# Swapping side chains on a minibinder for a bacterial glyoxylase

The target was a glyoxylase of beta-lactamase superfamily II, from Actinomycetota.

Target sequence: MTVHYSCLSVGPMDNNAYLLDDGAGHLGLIDAAAEPQRLLRWLAGRELDWVVTTHRHEDHIGALAQIVARTGARALCGAPDAGSIEGRTGVRCEPVWTGDHIGIGAAQLEVIGLVGHTPGSIALVAPGTPTTLFTGDSLFPGGLGKTAGPQQFASLFAGVTTTLFDRFPDDTVVAPGHGAATTLGAERPSLEQWRRRGW

Starting minibinder: MTVAEVLERFSEVEEIDRRELGNATLYRLRLGSSPDRYVTLLSNSAGNIVFVQLSASAADGSDEELMARIYDAVRRYSDD

Co-folded model of the target and the binder:
Amino acid sequence: MTVHYSCLSVGPMDNNAYLLDDGAGHLGLIDAAAEPQRLLRWLAGRELDWVVTTHRHEDHIGALAQIVARTGARALCGAPDAGSIEGRTGVRCEPVWTGDHIGIGAAQLEVIGLVGHTPGSIALVAPGTPTTLFTGDSLFPGGLGKTAGPQQFASLFAGVTTTLFDRFPDDTVVAPGHGAATTLGAERPSLEQWRRRGW
Amino acid sequence: MTVAEVLERFSEVEEIDRRELGNATLYRLRLGSSPDRYVTLLSNSAGNIVFVQLSASAADGSDEELMARIYDAVRRYSDD
């Protein structure tokens, strides 16, 4: 059973908000990043089951409080980022981490914790043909997300390779927190370059 | 549903760019007279659309409605 989704790029940093649906009326939003009135218009009055936040950076949470207040949706995020997100937005998030799943109707999104861009960055695995990985700012076309130093880069690189590239086939879609989509197949040849480059 | 089928069904859009990403193809379809207003579609190796994105500069409500119509068509006709 396929999870369907579309993407709206919002805010001055071109943040990707993803609206997921199961085809039977269950909706989920990934990253209520900016422009809450655009996001609400996109929802068109439909019931929103949850908002999941991929990580704690301010450009990914700018509309979170308003969306939750207006929709009553459950808020979820990676456990290590939950305190920061609550402190900045007033929204108490239900914590998730590696091994947890987020339901959308009869389908399940697997949660993968990816420490490095932030301590609580997560990716979400949506079933489909092909599978889609919502990677937040952990993986982009051309590289990994910014890290504070070599140890954080090594952590993120190891996580992305072992839990994403090694697990999923080349036709797997990568839906990042900013910019255009890619596939694991398009990016896989560059992994050794990224490792040597250190960023 | 394929990008060719979207172009046939939606006269409001025009392909302005495509880019190969391994076995997938990323397309940009212009929504108006400006290249800043576009929808991005990713097709898989079978030619089926698996990703629909509205650009940030397409902040007009009519652009958002068009993207929703394209997305609905892709979802409804995704039997291949």
């Amino acid at each position: 059973m396929t999870v369907h989704y579309s993407c709206l790029s919002v805010g001055p940093m071109d943040n990707n908000a993803y609206l997921l649906d199961d085809g039977a009326g269950h909706l989920g939003l990934i990253d209520a990043a900016a422009e809450p009135q655009r996001l609400l218009r996109w929802l068109a009055g439909r019931e929103l089951d949850w908002v999941v936040t991929t990580h704690r950076h301010e450009d990914h949470i700018g509309a979170l409080a308003q969306i939750v207040a207006r929709t009553g949706a459950r808020a979820l995020c990676g456990a290590p980022d939950a305190g920061s997100i609550e402190g900045r937005t007033g929204v108490r998030c239900e914590p998730v981490w590696t091994g947890d799943h987020i339901g959308i109707g009869a389908a399940q999104l697997e949660v993968i914790g990816l420490v490095g861009h932030t301590p609580g960055s997560i990716a979400l695995v949506a079933p489909g043909t092909p599978t889609t990985l919502f990677t937040g700012d952990s993986l982009f076309p051309g590289g990994l997300g910014k890290t504070a130093g070599p140890q954080q880069f090594a952590s993120l690189f190891a996580g992305v390779t072992t839990t994403l590239f090694d697990r999923f086939p080349d036709d797997t879609v990568v839906a990042p927190g900013h910019g255009a989509a890619t596939t694991l197949g398009a990016e896989r040849p560059s992994l050794e370059q990224w490792r040597r480059r250190g960023w | 549903m394929t990008v060719a089928e979207v172009l046939e069904r939606f006269s409001e859009v025009e392909e302005i760019d495509r880019r190969e990403l391994g076995n997938a193809t990323l397309y940009r379809l212009r929504l108006g007279s400006s290249p800043d207003r576009y929808v991005t579609l990713l097709s898989n190796s079978a030619g089926n659309i698996v990703f629909v994105q509205l650009s940030a500069s397409a902040a007009d409500g009519s652009d958002e409605e068009l993207m929703a119509r394209i997305y609905d068509a892709v979802r409804r006709y995704s039997d291949d």

All structures and binding effects described here were computed, not measured.

## 1. L54V

Binder L54, in strand 4, made backbone hydrogen bonds with target C7 and S9 and rested against L8. The swap to valine was a large setback for predicted binding, so the starting design remained the template, the best design so far.

The variant could not be placed on the target with confidence. Valine is shorter and branches closer to the backbone, so it may have failed to supply the packing that supported this strand pairing.

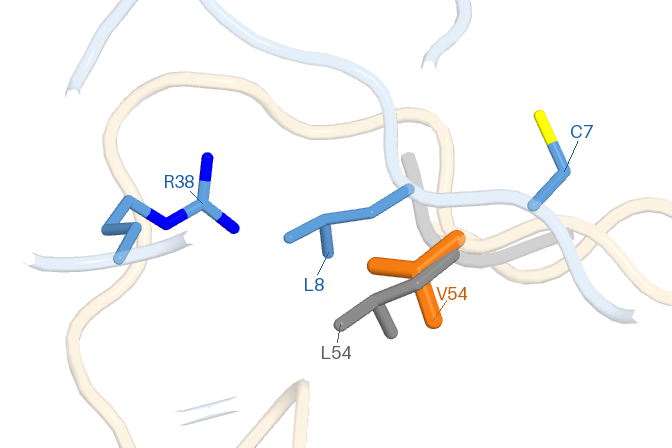
Binder L54V near target C7, L8 and R38, with the old side chain in gray, the new one in orange and target residues in blue. Throughout, dashed lines are the polar contacts of just the one model drawn; the description keeps to bonds found in a majority of the models.

## 2. Q53K

Binder Q53, also in strand 4, touched target C7 and hydrogen-bonded to N16 and the backbone of G179. Introducing lysine was predicted to raise binding, and this variant became the template.

K53 kept those interactions, added packing against target S9 and N16, and formed a salt bridge with D14. Pairing a positive charge with that aspartate probably explained the gain, even though binder E64 lost a salt bridge to target R41.

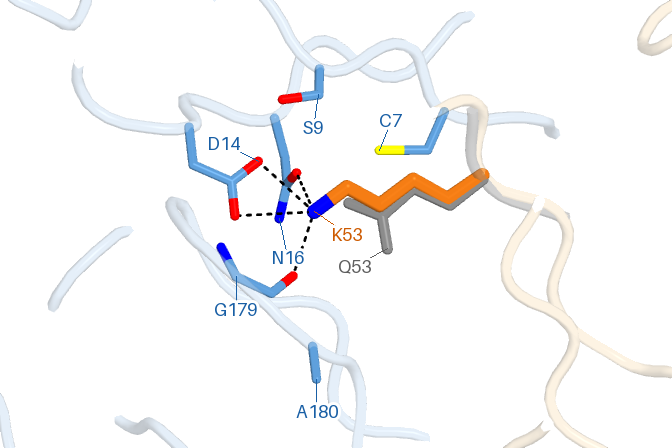
Binder Q53K among target C7, S9, D14, N16 and G179.

## 3. L21I

In strand 1, binder L21 lay against target T182. With isoleucine there, the computed result was a loss relative to the template, and the swap was dropped.

I21 still touched T182, while binder K53 stopped packing against target N16. These small differences did not clearly explain the loss.

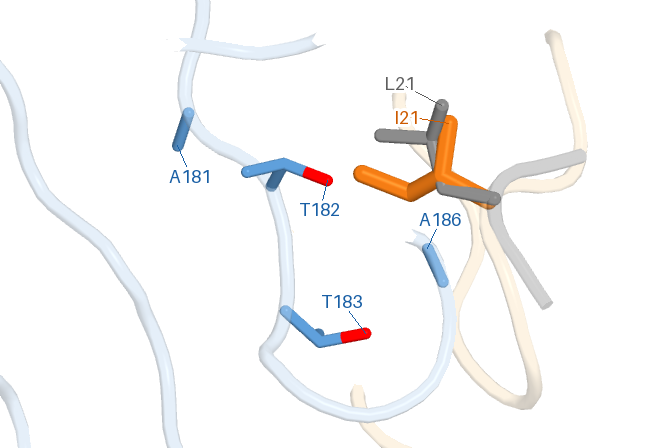
Binder L21I beside target A181, T182, T183 and A186.

## 4. E64L

Binder E64, in helix 2, formed a salt bridge with target R38. The E64L variant showed better predicted binding and became the template.

Leucine settled against target L8, R41 and W42. Elsewhere, binder D79 gained a hydrogen bond to target H4, and binder K53 lost its packing against target N16. Covering nonpolar surface was probably worth more than the salt bridge, since exposed charge pairs must compete with water.

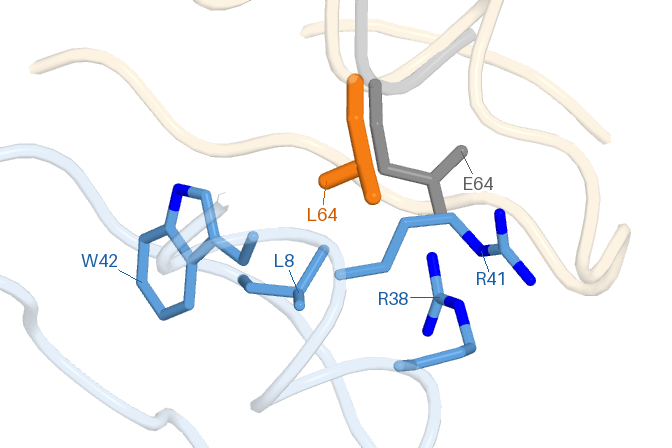
Binder E64L with target L8, R38, R41 and W42.

## 5. L21G/D60S/L64V

Binder L21 touched target T182, loop residue D60 grazed target R41, and L64 covered target L8, R41 and W42. Together, the swaps were a large setback for modelled binding and were discarded.

G21 only brushed target A186, S60 had no lasting contact, and V64 retained just W42. New hydrogen bonds from binder N23 to target D170 and T183, and from binder S55 to target R38, did not compensate. Trimming both leucines plausibly cost too much packing, though no single swap could be blamed.

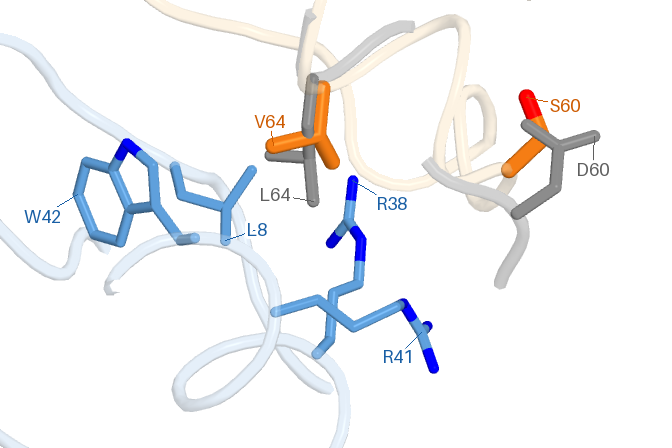
Binder L64V and D60S near target L8, R38, R41 and W42.

## 6. Y71F

Binder Y71, in helix 2, lay across target H4, Y5 and S6 and hydrogen-bonded to D21 and the backbone of Y5. Introducing phenylalanine lowered predicted binding, so the template kept its tyrosine.

The new ring touched target H4, Y5, S6 and D21, but without a hydroxyl it could not make the hydrogen bonds. This template apparently depended on them.

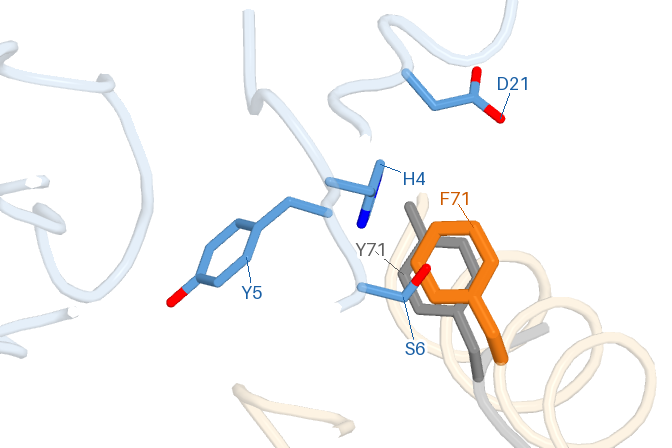
Binder Y71F against target H4, Y5, S6 and D21.

## 7. L21V/M67F/R75K

Binder L21 contacted target T182. In helix 2, binder M67 touched target S6 and W42, and binder R75 leaned on target H4. The predicted result of the three swaps was a gain over the template, and all were carried forward.

V21 stayed on T182, and F67 lay against target S6 and C7. K75 kept the H4 contact and formed a salt bridge with target D21, a link that R75 had made in the starting design but had since lost. The restored charge pair or the aromatic packing may have helped, but neither was introduced alone.

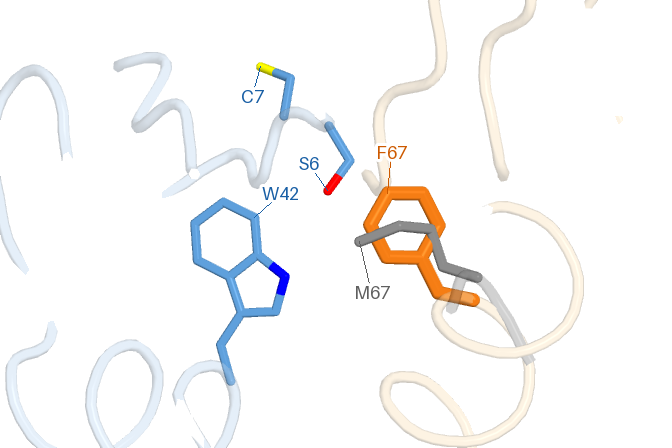
Binder M67F beside target S6, C7 and W42.

## 8. R19E/L42A/Y71T

Binder R19, in strand 1, skimmed target A180, and binder L42, in strand 3, rested on target V173. Binder Y71 covered target H4, Y5 and S6 and hydrogen-bonded to Y5 and D21. The variant showed much poorer predicted binding and was set aside.

E19 and A42 made no consistent contact, and T71 reached only target S6, although binder F67 picked up target W42. Shrinking two packing side chains at once was a likely cause, but the charge reversal could also have contributed.

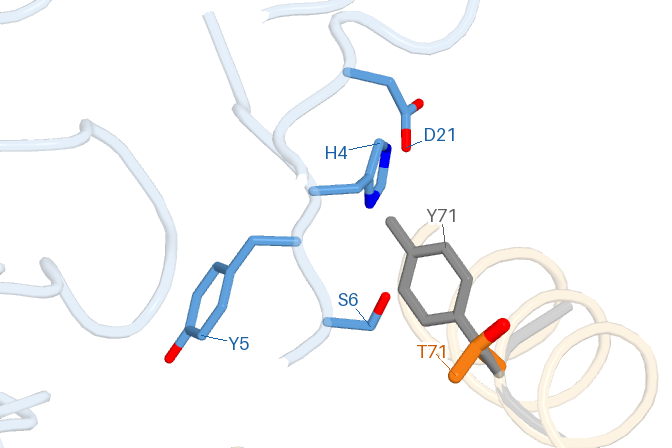
Binder Y71T with target H4, Y5, S6 and D21.

## 9. R30K/Y71F/D72E

Binder R30, in strand 2, and D72, in helix 2, had no stable target contacts, while Y71 had its ring packing and its hydrogen bonds to target Y5 and D21. Introduced together, the swaps were a neutral change for predicted binding, and the template stayed as it was.

K30 and E72 remained unengaged. F71 still covered target H4, Y5 and S6 but lacked the hydrogen bonds. Given the loss in variant 6, either the accompanying swaps compensated or the newer template needed the hydroxyl less.

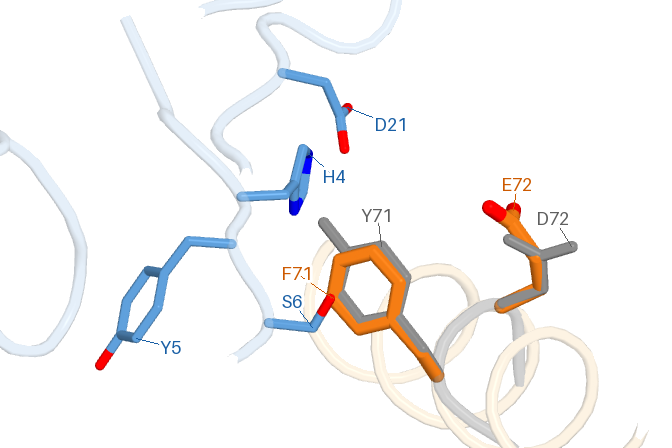
Binder Y71F and D72E, shown with target H4, Y5, S6 and D21.

## 10. E14S/F51E/G61E

Binder F51, in strand 4, sat among target Y5, C7, Y18, A175 and A181. Binder E14, in strand 1, and G61, in helix 2, had no regular partners on the target. Introducing the swaps left predicted binding roughly intact, and they were not kept.

E51 touched only target Y5, to which it hydrogen-bonded. S14 stayed unengaged and E61 grazed target R41. Binder V50 lost its contacts with target Y5, P130 and V173, while binder F67 and K75 gained packing against target W42 and D21, respectively. The contacts did not explain why so much lost packing was tolerated.

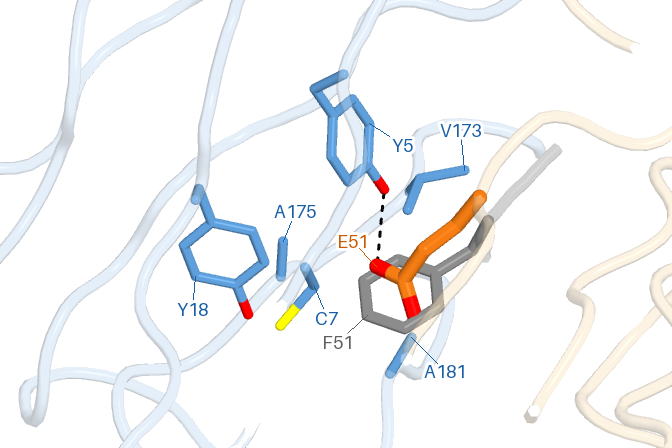
Binder F51E among target Y5, C7, Y18, A175 and A181.

## 11. Y71F

Binder Y71, still hydrogen-bonded to target Y5 and D21, was now swapped alone in the current template. The computed result was parity with the template, which kept tyrosine.

F71 again lay over target H4, Y5 and S6, so the extra swaps in variant 9 were not needed to tolerate it. One possible difference from variant 6 was that binder K75 now held target D21 through a salt bridge, making the hydroxyl dispensable. The same swap can fare differently once its neighbours change.

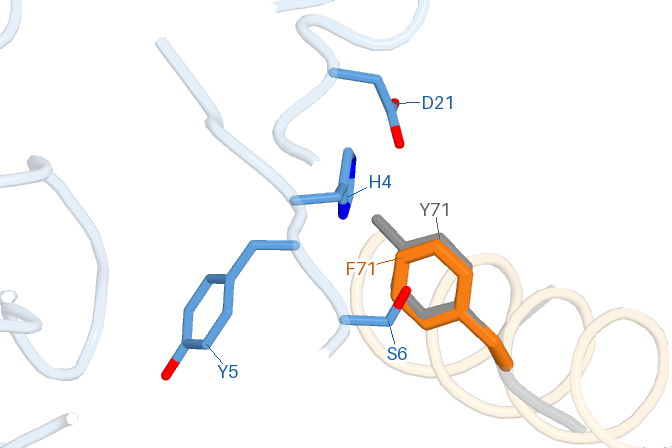
Binder Y71F next to target H4, Y5, S6 and D21.

## 12. G22T

Binder G22, in a loop, made only glancing contact with target A186. The G22T variant showed poorer modelled binding and was dropped.

Threonine pressed against target G185 and A186, but binder V21 left target T182 and binder D79 lost its hydrogen bond to target H4. Glycine allows backbone shapes that threonine resists, so the new contact may have come at the price of shifting the loop.

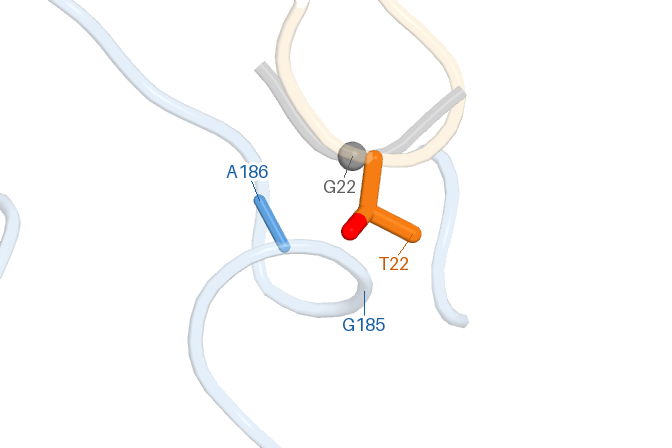
Binder G22T beside target G185 and A186.

## 13. F51M/A56E/A59V

Binder F51 contacted target Y5, C7, Y18, A175 and A181. Binder A56, in strand 4, brushed target R38, and loop residue A59 rested against that same arginine. The combination was neutral for predicted binding and was not adopted.

M51 retained target Y5, A175 and A181, E56 touched S9, and V59 only skimmed R38 and R41. Binder F67 gained target W42, while binder V50 and D79 lost target V173 and H4, respectively. As in variant 10, an aromatic ring at position 51 appeared replaceable, at least alongside other swaps.

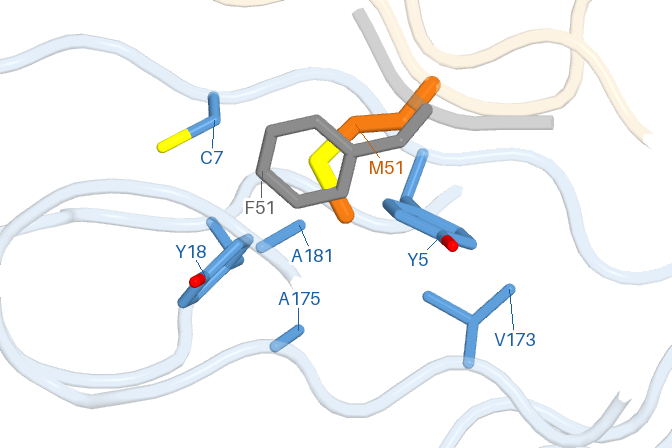
Binder F51M among target Y5, C7, Y18, A175 and A181.

## 14. E20P

Binder E20, in strand 1, had no persistent contact with the target. Introducing proline left predicted binding about the same, and the template was unchanged.

P20 made no lasting contact either. Proline often disrupts strands because it lacks a backbone amide hydrogen, but any disturbance here apparently spared the interface.

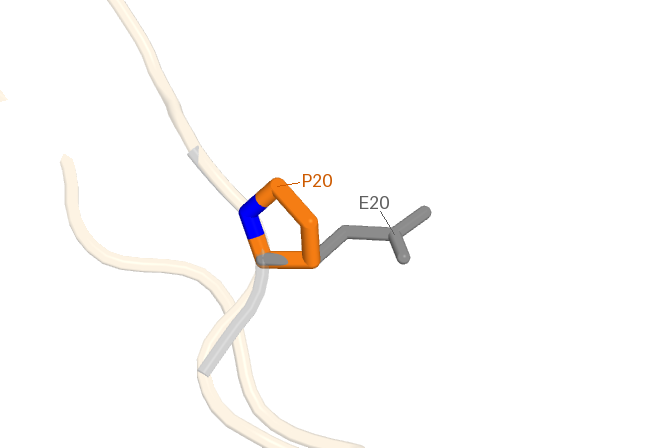
Binder E20P, with no target residue close enough to draw.

## 15. S78A

In helix 2, binder S78 lightly touched target H4. With alanine there, predicted binding was on a par with the template, which retained serine.

A78 had no consistent target contact, and binder S57 gained a hydrogen bond to target R38. The hydroxyl at position 78 probably contributed little.

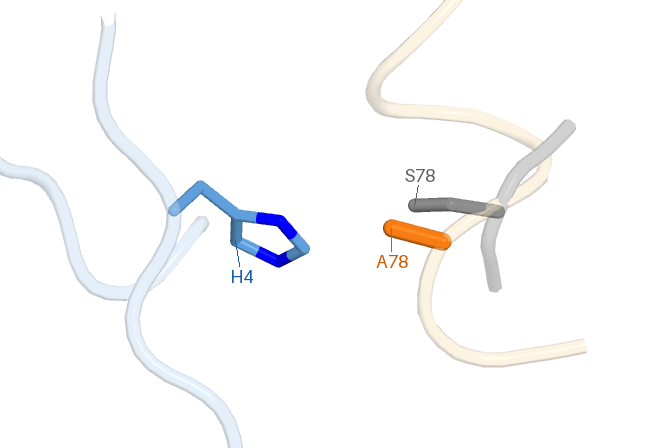
Binder S78A near target H4.

## 16. F67L

Binder F67 lay against target S6 and C7. The F67L variant showed essentially unchanged predicted binding, so phenylalanine stayed.

Leucine contacted target W42 instead, apparently trading one useful surface for another. This suggested that the gain in variant 7 did not require an aromatic ring at position 67.

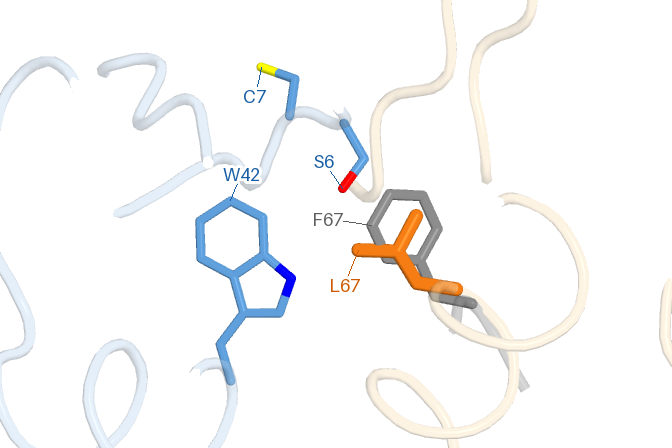
Binder F67L with target S6, C7 and W42.

## What this target wants from a binder

The best design was variant 7, carrying L21V/Q53K/E64L/M67F/R75K. Its predicted binding was far better than that of the starting design, and its interface was modelled with confidence.

Final sequence: MTVAEVLERFSEVEEIDRREVGNATLYRLRLGSSPDRYVTLLSNSAGNIVFVKLSASAADGSDLELFARIYDAVKRYSDD

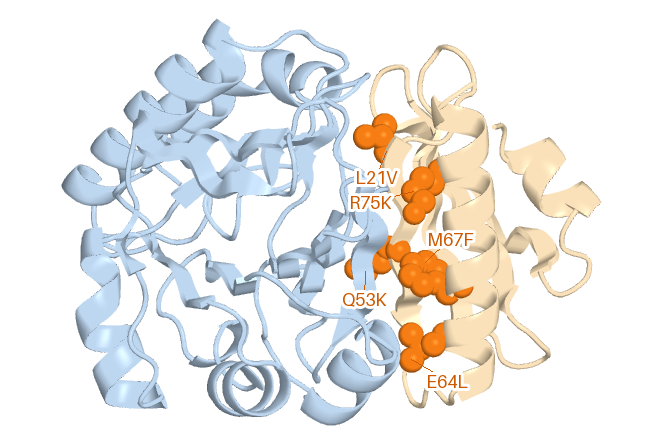
The whole final complex, with the target in pale blue, the binder in pale orange and side chains that differ from the start as orange spheres.

The predictions favored a binder strand paired with target Y5 through S9, using backbone hydrogen bonds from binder V50, V52 and L54. On that strand, they preferred leucine at 54 against target L8, and lysine at 53 within reach of target D14. Position 51 was more forgiving than its packing suggested.

Along the binder's helix 2, they favored leucine over glutamate at 64, facing target R41 and W42, and accepted either phenylalanine or leucine at 67. They also favored an aromatic ring at 71 and a polar partner for target D21. Tyrosine was the safer ring, since phenylalanine matched it only in the template that included K75.

The single swaps to avoid, by these predictions, were L54V, L21I and G22T. Combinations that shrank binder positions 21 and 64, or 42 and 71, also fared much worse, although the individual contributions were unresolved.